Student: The target is the phosphocarrier protein HPr from Eubacteriales: MKEYQYVVEDPMGLHARPASMIFIEAGKYMCSIEAYWNLQKADCKSLLAIMGLGAKKGDEVIFRFEGEDEDAAYYAIRSVLDKK

The starting antibody Fv, numbered sequentially along each chain, is: VH: QVQLVESGGGVVRPGRSLRLSCAASGFKFNKYGMNWVRQAPGKGLEWVAYILQNPSMKYYRDSVKGRFTISRDDSKNTLYLQMNSLRTEDTAVYYCARLILFPLRSGGYKGSIGVWGLGTTVTVSS VL: DIVMTQSPLSLSVTPGEPASISCRSSQSLLSILGYDFLDWYLQKPGHSPQLLIYLASNRFSGVPDRFSGSGSGTEYTLKISRVEAEDVGVYYCMQLFFKDLTFGQGTKLEIK

Modelled complex:
């Protein structure tokens, strides 16, 4: 199991564009990829779930990776999130 | 049979520390997120902090962040609240509460504050 | 900061009569998923709070069907179709959409 704490940087939060980048990348891996914010858990293999977190700029979202390919998924998602 | 029993409250001066405990029984403690909620005398409810089943996933209201630490010991079925640098406005009954998770259509979950303990009283005064 | 406003702050009801409690939020609690992240609690005299309604309109397990929740966005209502003596206490709404979970100020329900 791996975890990554991400502070949302986009001024409009986890809207359709950043949410789509996470969703597309998460779909490439077999492991579970989950995002946690504000008592809510979202499956990162669902675009609407990611957007439904309602995370805004400055919010601390925790991503959790669990499964055989969790290491590869962890670095791939970090790459997506850290692209600026 | 779900029981949550808080302890560790008392009367202290401003600037001092207290540690609250919440003893849980009647359920598998390690499978549930937990909360602290407080109620000042004659006032309404105020959320303080929550901690998920993964104890690294902790969240605080802004007014206590940096002063209070929520933690859990799953081997002892116990939730803790370490309260440092106490202020008079921290005077309240403190409730331990268990999260309840509700599935969403998207396949994720949303938590609500479900089962509540009996409360323990903290009084901060000169 | 999100502000949760309840009205009335107090009401007195004859047993068997209906009661209605309003909760207004300063910002919308409706998520893009179509859920309203608003819960209702009852604190009976001398007791801890208990969950009544979750996601604005869903009765929690064991809650009598005389309790119902409705509303969306910024305005929510808790209704009791026929008030009973055991319904006495303080009712709170709570928002769970924004970071700092916030309760309303409470509505005290009494029996005439």
């Amino acid at each position: 199991m791996k975890e990554y704490q991400y502070v949302v940087e986009d001024p409009m939060g986890l809207h359709a564009r950043p949410a789509s980048m996470i969703f597309i990348e998460a779909g490439k891996y077999m492991c579970s990829i989950e995002a946690y914010w504000n008592l809510q858990k979202a499956d990162c293999k669902s675009l609407l779930a990611i957007m439904g977190l309602g995370a805004k700029k400055g919010d601390e979202v925790i991503f959790r990776f669990e499964g055989e390919d969790e290491d590869a998924a962890y670095y791939a998602i970090r790459s997506v999130l850290d692209k600026k | 049979q779900v029981q949550l029993v808080e302890s560790g409250g008392g009367v202290v001066r401003p600037g001092r520390s207290l540690r609250l405990s919440c003893a849980a029984s009647g359920f598998k403690f390690n499978k549930y997120g937990m909360n602290w909620v407080r109620q000042a005398p004659g006032k309404g409810l105020e959320w303080v902090a929550y901690i998920l089943q993964n104890p690294s996933m902790k969240y605080y209201r802004d007014s206590v962040k940096g002063r209070f630490t929520i933690s859990r010991d799953d081997s002892k079925n116990t939730l803790y609240l370490q309260m440092n640098s106490l202020r008079t406005e921290d005077t309240a009954v403190y409730y331990c509460a268990r999260l309840i998770l509700f599935p969403l259509r998207s396949g994720g979950y949303k938590g609500s504050i479900g089962v509540w303990g009996l409360g323990t009283t903290v009084t901060v005064s000169s | 900061d999100i502000v949760m406003t309840q009205s009335p702050l107090s009401l007195s009801v004859t047993p068997g009569e209906p009661a209605s409690i309003s909760c207004r939020s300063s910002q919308s609690l409706l998520s893009i998923l179509g859920y309203d992240f608003l819960d209702w609690y009852l604190q009976k005299p001398g007791h801890s709070p208990q969950l009544l309604i979750y996601l604005a309109s869903n009765r929690f397990s064991g809650v009598p069907d005389r309790f119902s929740g409705s509303g969306s966005g910024t305005e929510y209502t808790l209704k009791i179709s026929r008030v009973e003596a055991e319904d006495v206490g303080v009712y709170y709404c709570m928002q769970l959409f924004f970071k700092d979970l916030t309760f309303g100020q409470g509505t005290k329900l009494e029996i005439k």

Tutor: All structures and binding outcomes here are computational predictions, not experimental measurements.

Student: What happens with VH Y50->M/K110->L and VL I32->V?

Tutor: That candidate ranks far worse. VH Y50 and K110 originally hydrogen-bond to the backbone of HPr N38 and lie against L39, while VL I32 touches HPr M51. No reliable pose emerges, perhaps because methionine and leucine side chains cannot supply those bonds.

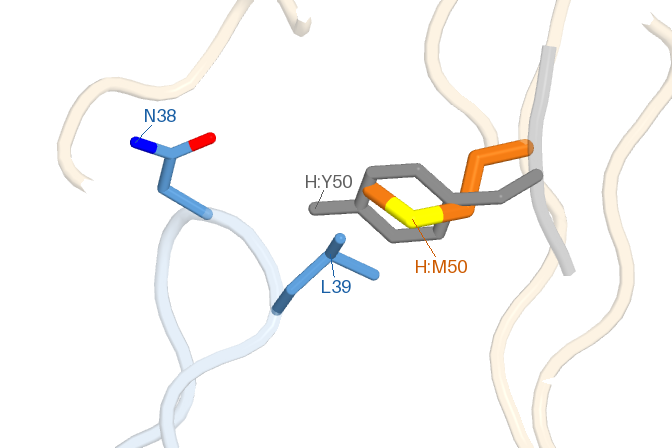
VH Y50->M is overlaid on the earlier pose, with the old side chain gray, the new one orange, and HPr N38 and L39 blue. In every panel, a dashed line is a polar contact in that particular model; only those that persist from model to model count as bonds in the text.

Student: And VL K99->I alone?

Tutor: The calculation strongly disfavors it. The lysine rests against HPr W37, but the isoleucine version cannot be placed reliably, so the cause is unclear.

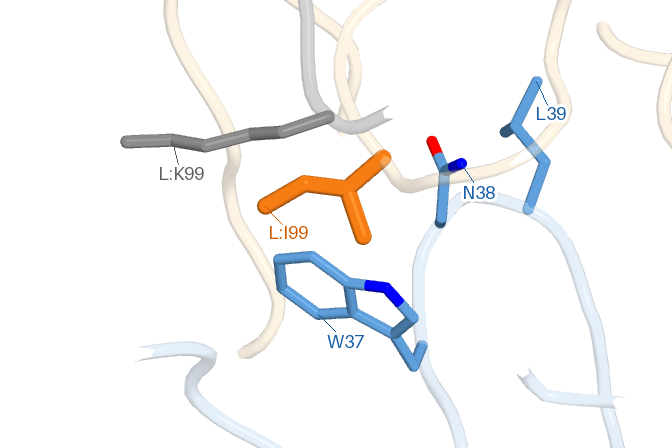
VL K99->I is overlaid on the earlier pose beside HPr W37, N38 and L39.

Student: What about VH L104->T/K110->N/G111->V with VL L96->S?

Tutor: It is predicted to diminish binding greatly. All four original residues contact HPr's N38 to Q40 stretch. Disturbing them together may loosen that grip, though the new arrangement is uncertain.

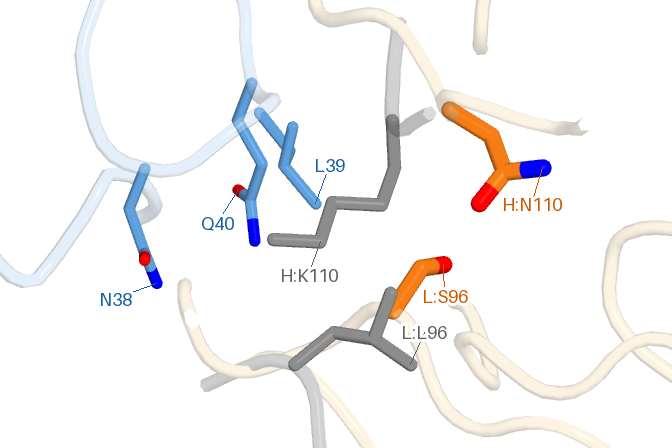
VH K110->N and VL L96->S appear with HPr N38, L39 and Q40.

Student: How does VH S56->T/M57->I with VL I32->V/L96->S fare?

Tutor: It ranks worse. VH T56 and VL S96 preserve the hydrogen bonds to HPr E3 and N38. However, VH I57 loses HPr Y36 while keeping I62, and the shorter VL V32 only grazes HPr M51, so thinner packing may be responsible.

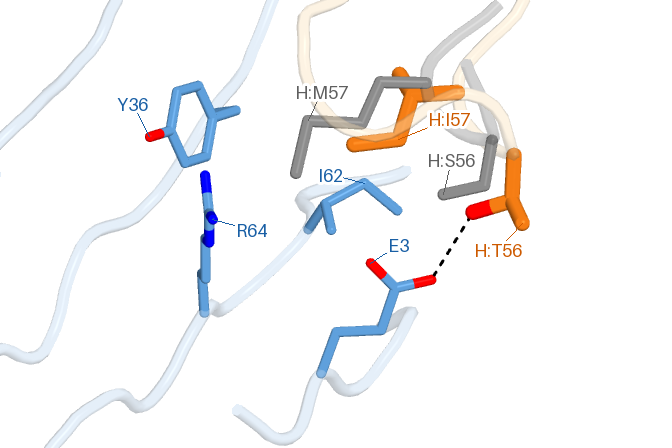
VH S56->T/M57->I appears with HPr E3, Y36, I62 and R64.

Student: And VH S56->R/L99->E/S106->L/Y109->D?

Tutor: This is heavily disfavored, with no dependable pose. VH L99 and Y109 originally lean on HPr L39 and K41, and carboxylates may be poor substitutes for those nonpolar surfaces.

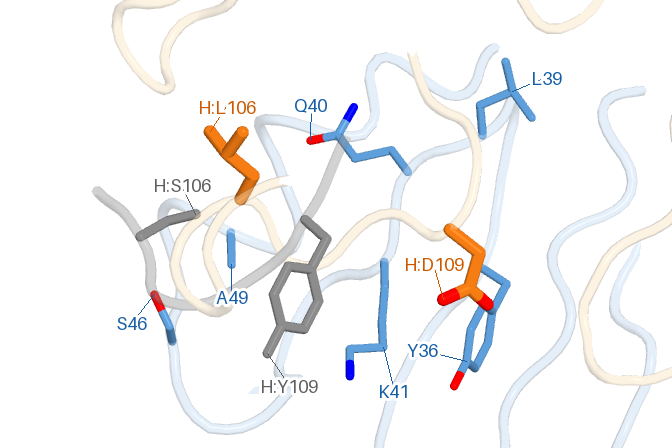
VH S106->L/Y109->D is overlaid on the earlier pose near HPr K41, S46 and A49.

Student: What of VH L52->N/K110->L with VL I32->V/K99->I?

Tutor: It ranks far worse, and its contacts are unresolved. It removes the VH K110 amine that bonds to HPr N38 and repeats a VL replacement already disfavored alone; either could contribute.

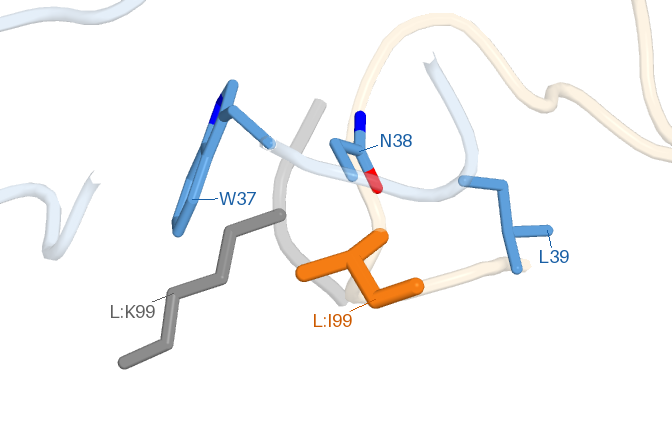
VL K99->I is superimposed on the earlier pose near HPr W37, N38 and L39.

Student: What does VH G111->T do by itself?

Tutor: Predicted binding drops sharply. The glycine pairs backbone to backbone with HPr L39. A branched side chain may fit poorly in this version of the loop, but there is no trustworthy pose to confirm that.

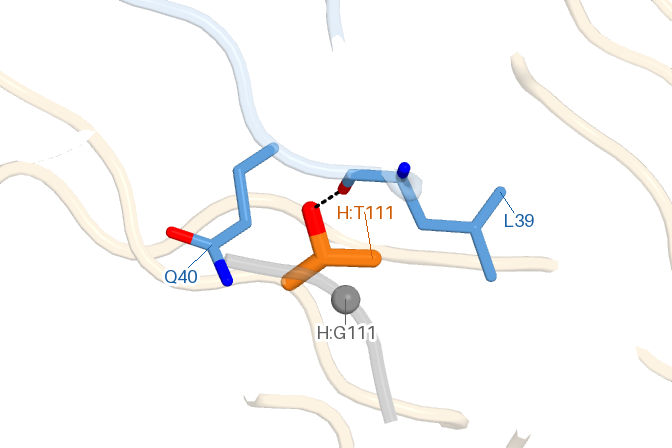
VH G111->T appears beside HPr L39 and Q40.

Student: And VH M57->I with VL I32->V/D36->N/K99->I?

Tutor: The calculation disfavors it. It alters side chains touching HPr Y36, I62, M51 and W37, while VL D36 has no stable contact. Without a clear pose, the loss stays unexplained.

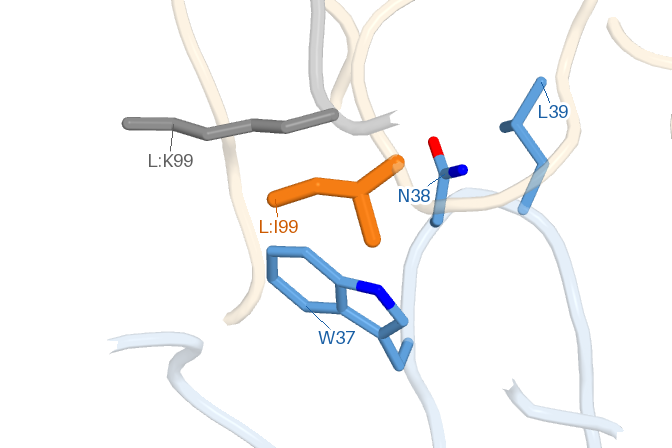
VL K99->I is laid onto the earlier pose alongside HPr W37, N38 and L39.

Student: How about VH S56->H/M57->I/G111->S with VL I32->M?

Tutor: That ranks worse, and the antibody shifts. VH H56 lacks the bond to HPr E3, VH S111 leaves HPr L39, and VH I57 moves to HPr S32 and E66. VL M32 settles against HPr E25, A76, S79 and V80, apparently a poor trade for the original site.

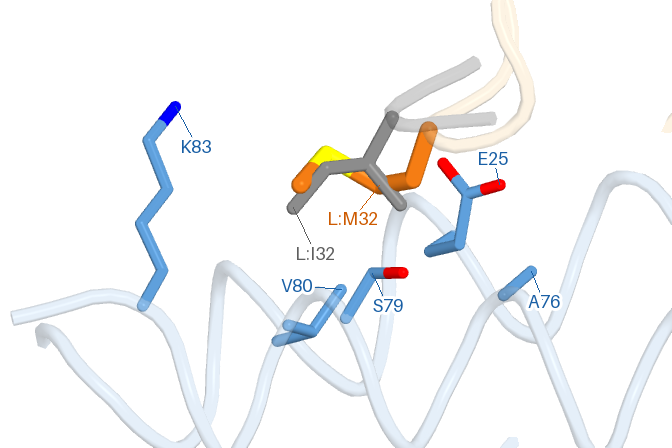
VL I32->M appears near HPr E25, A76, S79 and V80, with the old binder laid onto the new pose.

Student: And VH L99->D/K110->Q with VL N58->K/L101->P?

Tutor: It is strongly disfavored and has no convincing placement. Both leucines and VH K110 originally surround HPr L39, whose hydrophobic side chain would probably be served badly by a nearby carboxylate or a proline-distorted loop.

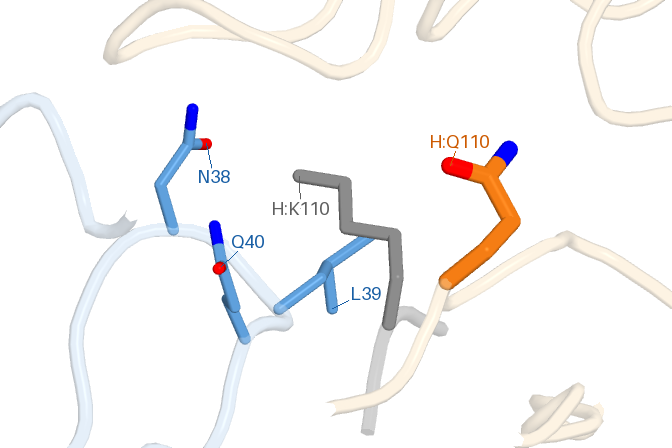
VH K110->Q is overlaid on the earlier pose beside HPr N38, L39 and Q40.

Student: What comes of VH Y50->V/Y109->L/G111->F with VL F97->H?

Tutor: This candidate ranks far worse. Each original residue hydrogen-bonds within HPr's N38 to K41 segment. The new pose is uncertain, but losing the VH Y50 hydroxyl or adding a ring at VH 111 could upset that network.

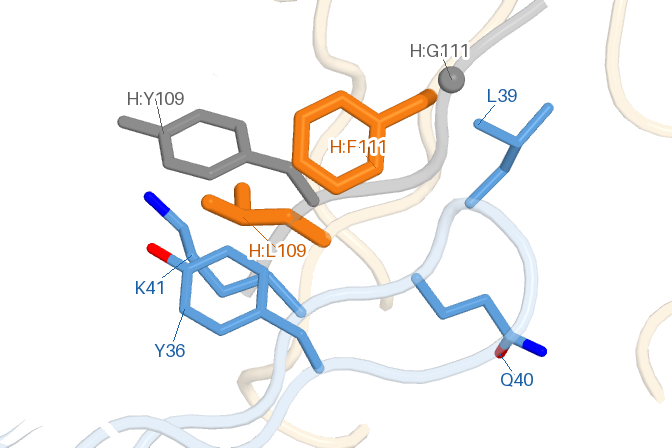
VH Y109->L/G111->F appears with HPr Y36, L39, Q40 and K41.

Student: What about VH N54->K?

Tutor: It ranks better and replaces the starting antibody as the best design so far. The local contacts do not explain why: a hydrogen bond to HPr E3 disappears, and the lysine approaches the similarly charged HPr R64. Elsewhere, VH Y50 releases HPr N38, while a new salt bridge between VL K99 and HPr D59 may compensate.

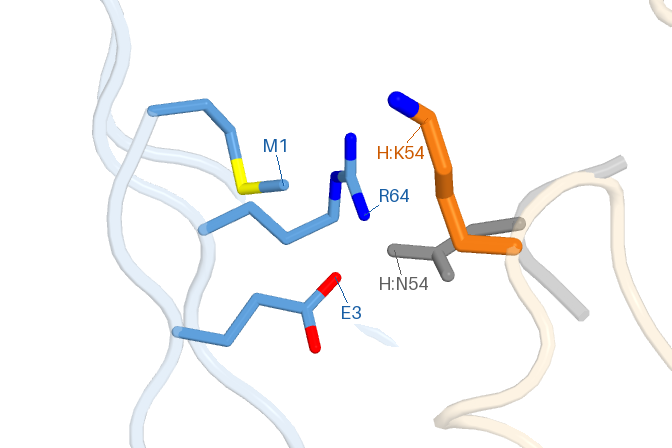
VH N54->K appears with HPr M1, E3 and R64.

Student: On that background, what does VH G108->L/Y109->W/G111->T do?

Tutor: It is predicted to boost binding greatly, and all three replacements are kept. Where glycine merely brushes HPr K41, VH L108 covers a hydrophobic patch of HPr A42, A49, G52 and L53. VH W109 preserves the backbone pairing and packing with HPr K41. VH T111 retains its backbone bond to HPr L39, adding packing and a side-chain hydrogen bond, and VH G107 now pairs with HPr D43.

Burying that patch plausibly helps, though no replacement can be credited separately. Since VH G111->T alone is disfavored in the starting antibody, its effect seems to depend on its surroundings.

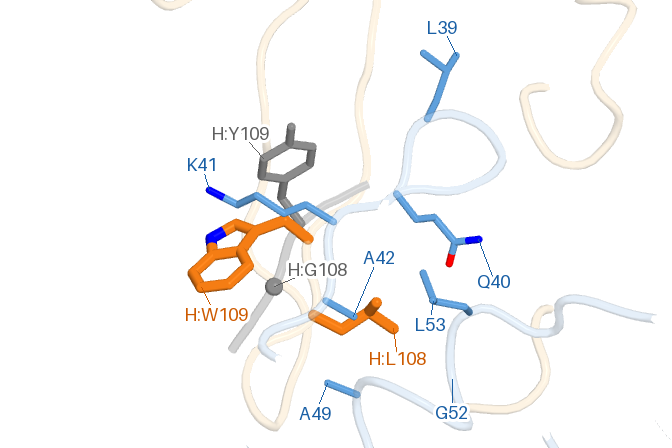
VH G108->L/Y109->W appears with HPr K41, A42, A49, G52 and L53.

Student: And VH Y50->V/S56->R/L101->I/L108->F?

Tutor: It ranks far worse than the best design so far. VH F108 covers the same patch and reaches HPr Q40, and VH V50 still touches HPr L39. Yet VH K110 loses its bond to HPr N38, and VH T111 its backbone pairing with HPr L39. The bulkier ring may push the loop out of alignment.

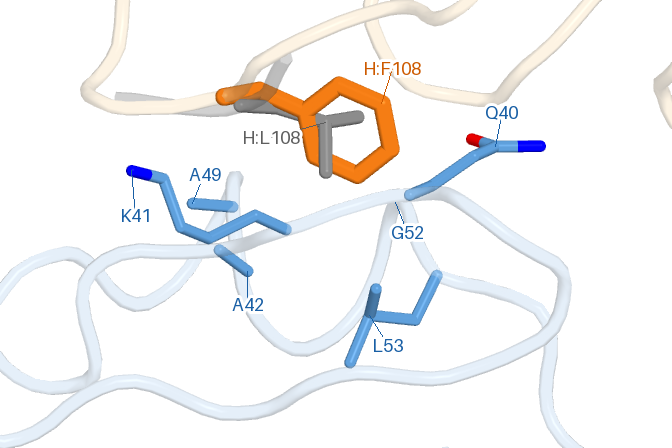
VH L108->F appears with HPr Q40, A42, A49, G52 and L53.

Student: How does VH S56->I/L99->S with VL F37->M/K99->I do?

Tutor: The calculation favors it, so the set carries forward. VL K99 only skims HPr N38 by this stage, whereas VL I99 bonds to it through its backbone and nestles against HPr L39. VH I56 makes only faint contacts, while VH S99 and VL M37 ease away from HPr L39 and Q40. VL K99->I is disfavored in the starting antibody, so here too the context probably matters.

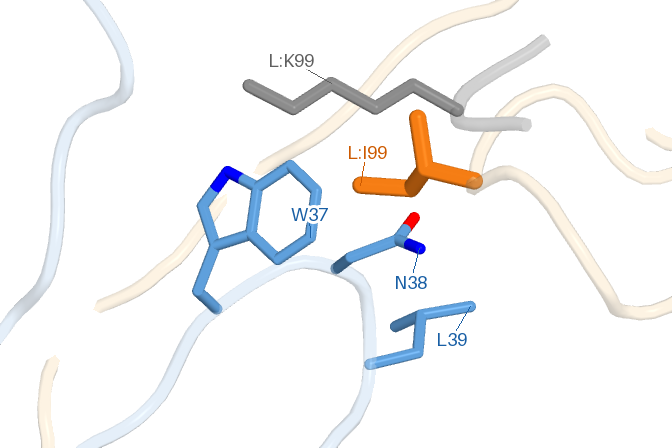
VL K99->I appears beside HPr W37, N38 and L39.

Student: What about VH I56->T/M57->I/R105->I with VL I32->V?

Tutor: This ranks better and becomes the best design so far. VH T56 gains a backbone hydrogen bond to HPr E3, and VH I57 holds both HPr Y36 and I62. VH I105 presses against HPr L48, which arginine scarcely reaches, and VL V32 adds HPr G54 to its G52 contact. The hydrophobic match at VH 105 is a plausible contributor, since the other three residues also occur in a disfavored candidate, but nothing isolates it.

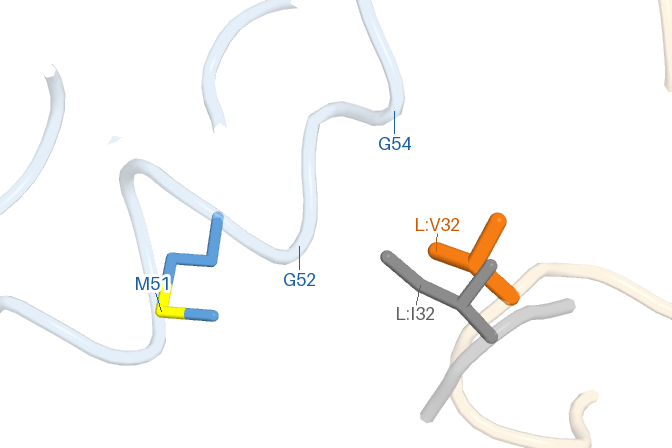
VL I32->V appears with HPr M51, G52 and G54.

Student: And VH K54->W/G107->W/W109->D with VL F98->I?

Tutor: It is predicted to diminish binding severely, leaving no reliable pose. Beforehand, VH K54 touches HPr M1, VH G107 pairs with HPr D43, and VH W109 lies along HPr K41. Tryptophan may crowd the glycine's site, while aspartate gives up a broad packing surface.

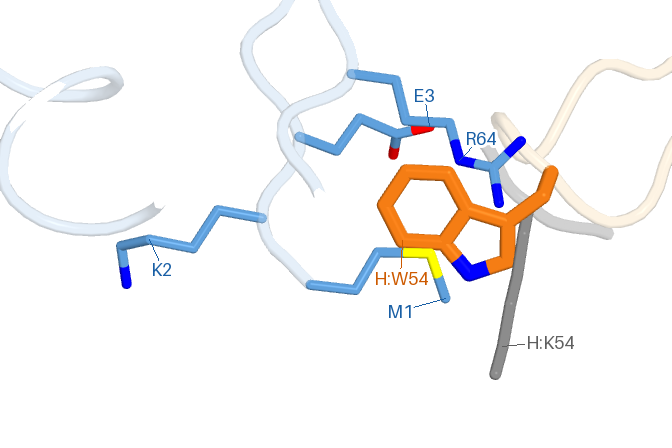
VH K54->W appears with HPr M1, K2, E3 and R64.

Student: Which design is best overall?

Tutor: The one combining VH N54->K/S56->T/M57->I/L99->S/R105->I/G108->L/Y109->W/G111->T with VL I32->V/F37->M/K99->I. It ranks far better than the start, and its modelled interface is confident. Its sequence is: VH: QVQLVESGGGVVRPGRSLRLSCAASGFKFNKYGMNWVRQAPGKGLEWVAYILQKPTIKYYRDSVKGRFTISRDDSKNTLYLQMNSLRTEDTAVYYCARSILFPLISGLWKTSIGVWGLGTTVTVSS VL: DIVMTQSPLSLSVTPGEPASISCRSSQSLLSVLGYDMLDWYLQKPGHSPQLLIYLASNRFSGVPDRFSGSGSGTEYTLKISRVEAEDVGVYYCMQLFFIDLTFGQGTKLEIK

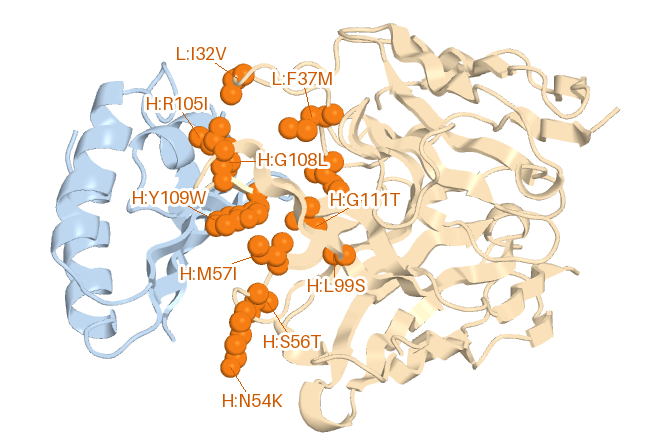
The whole complex shows HPr in pale blue and the antibody in pale orange, with side chains that differ from the start as orange spheres.

Student: What does this target want from a binder?

Tutor: The predictions favor a loop that pairs with HPr's backbone: VH G107, W109 and T111 against HPr D43, K41 and L39. They favor aliphatic side chains beside it, with VH L108 on HPr's A42, A49, G52 and L53 patch and VH I105 on HPr L48. VH Y50 and K110 join VL I99 and L101 around HPr L39, while VH K110 and the backbones of VL F97 and I99 hydrogen-bond to HPr N38. Hydrophobic VH I57 covers HPr Y36 and I62.

The calculations argue against replacing VH Y50 or K110, putting acids at VH 99 or 109, and placing aromatic rings at VH 107, 108 or 111, although that evidence comes from combined replacements. They favor VH T111 and VL I99 only alongside other changes, so each is best judged together with its neighbors.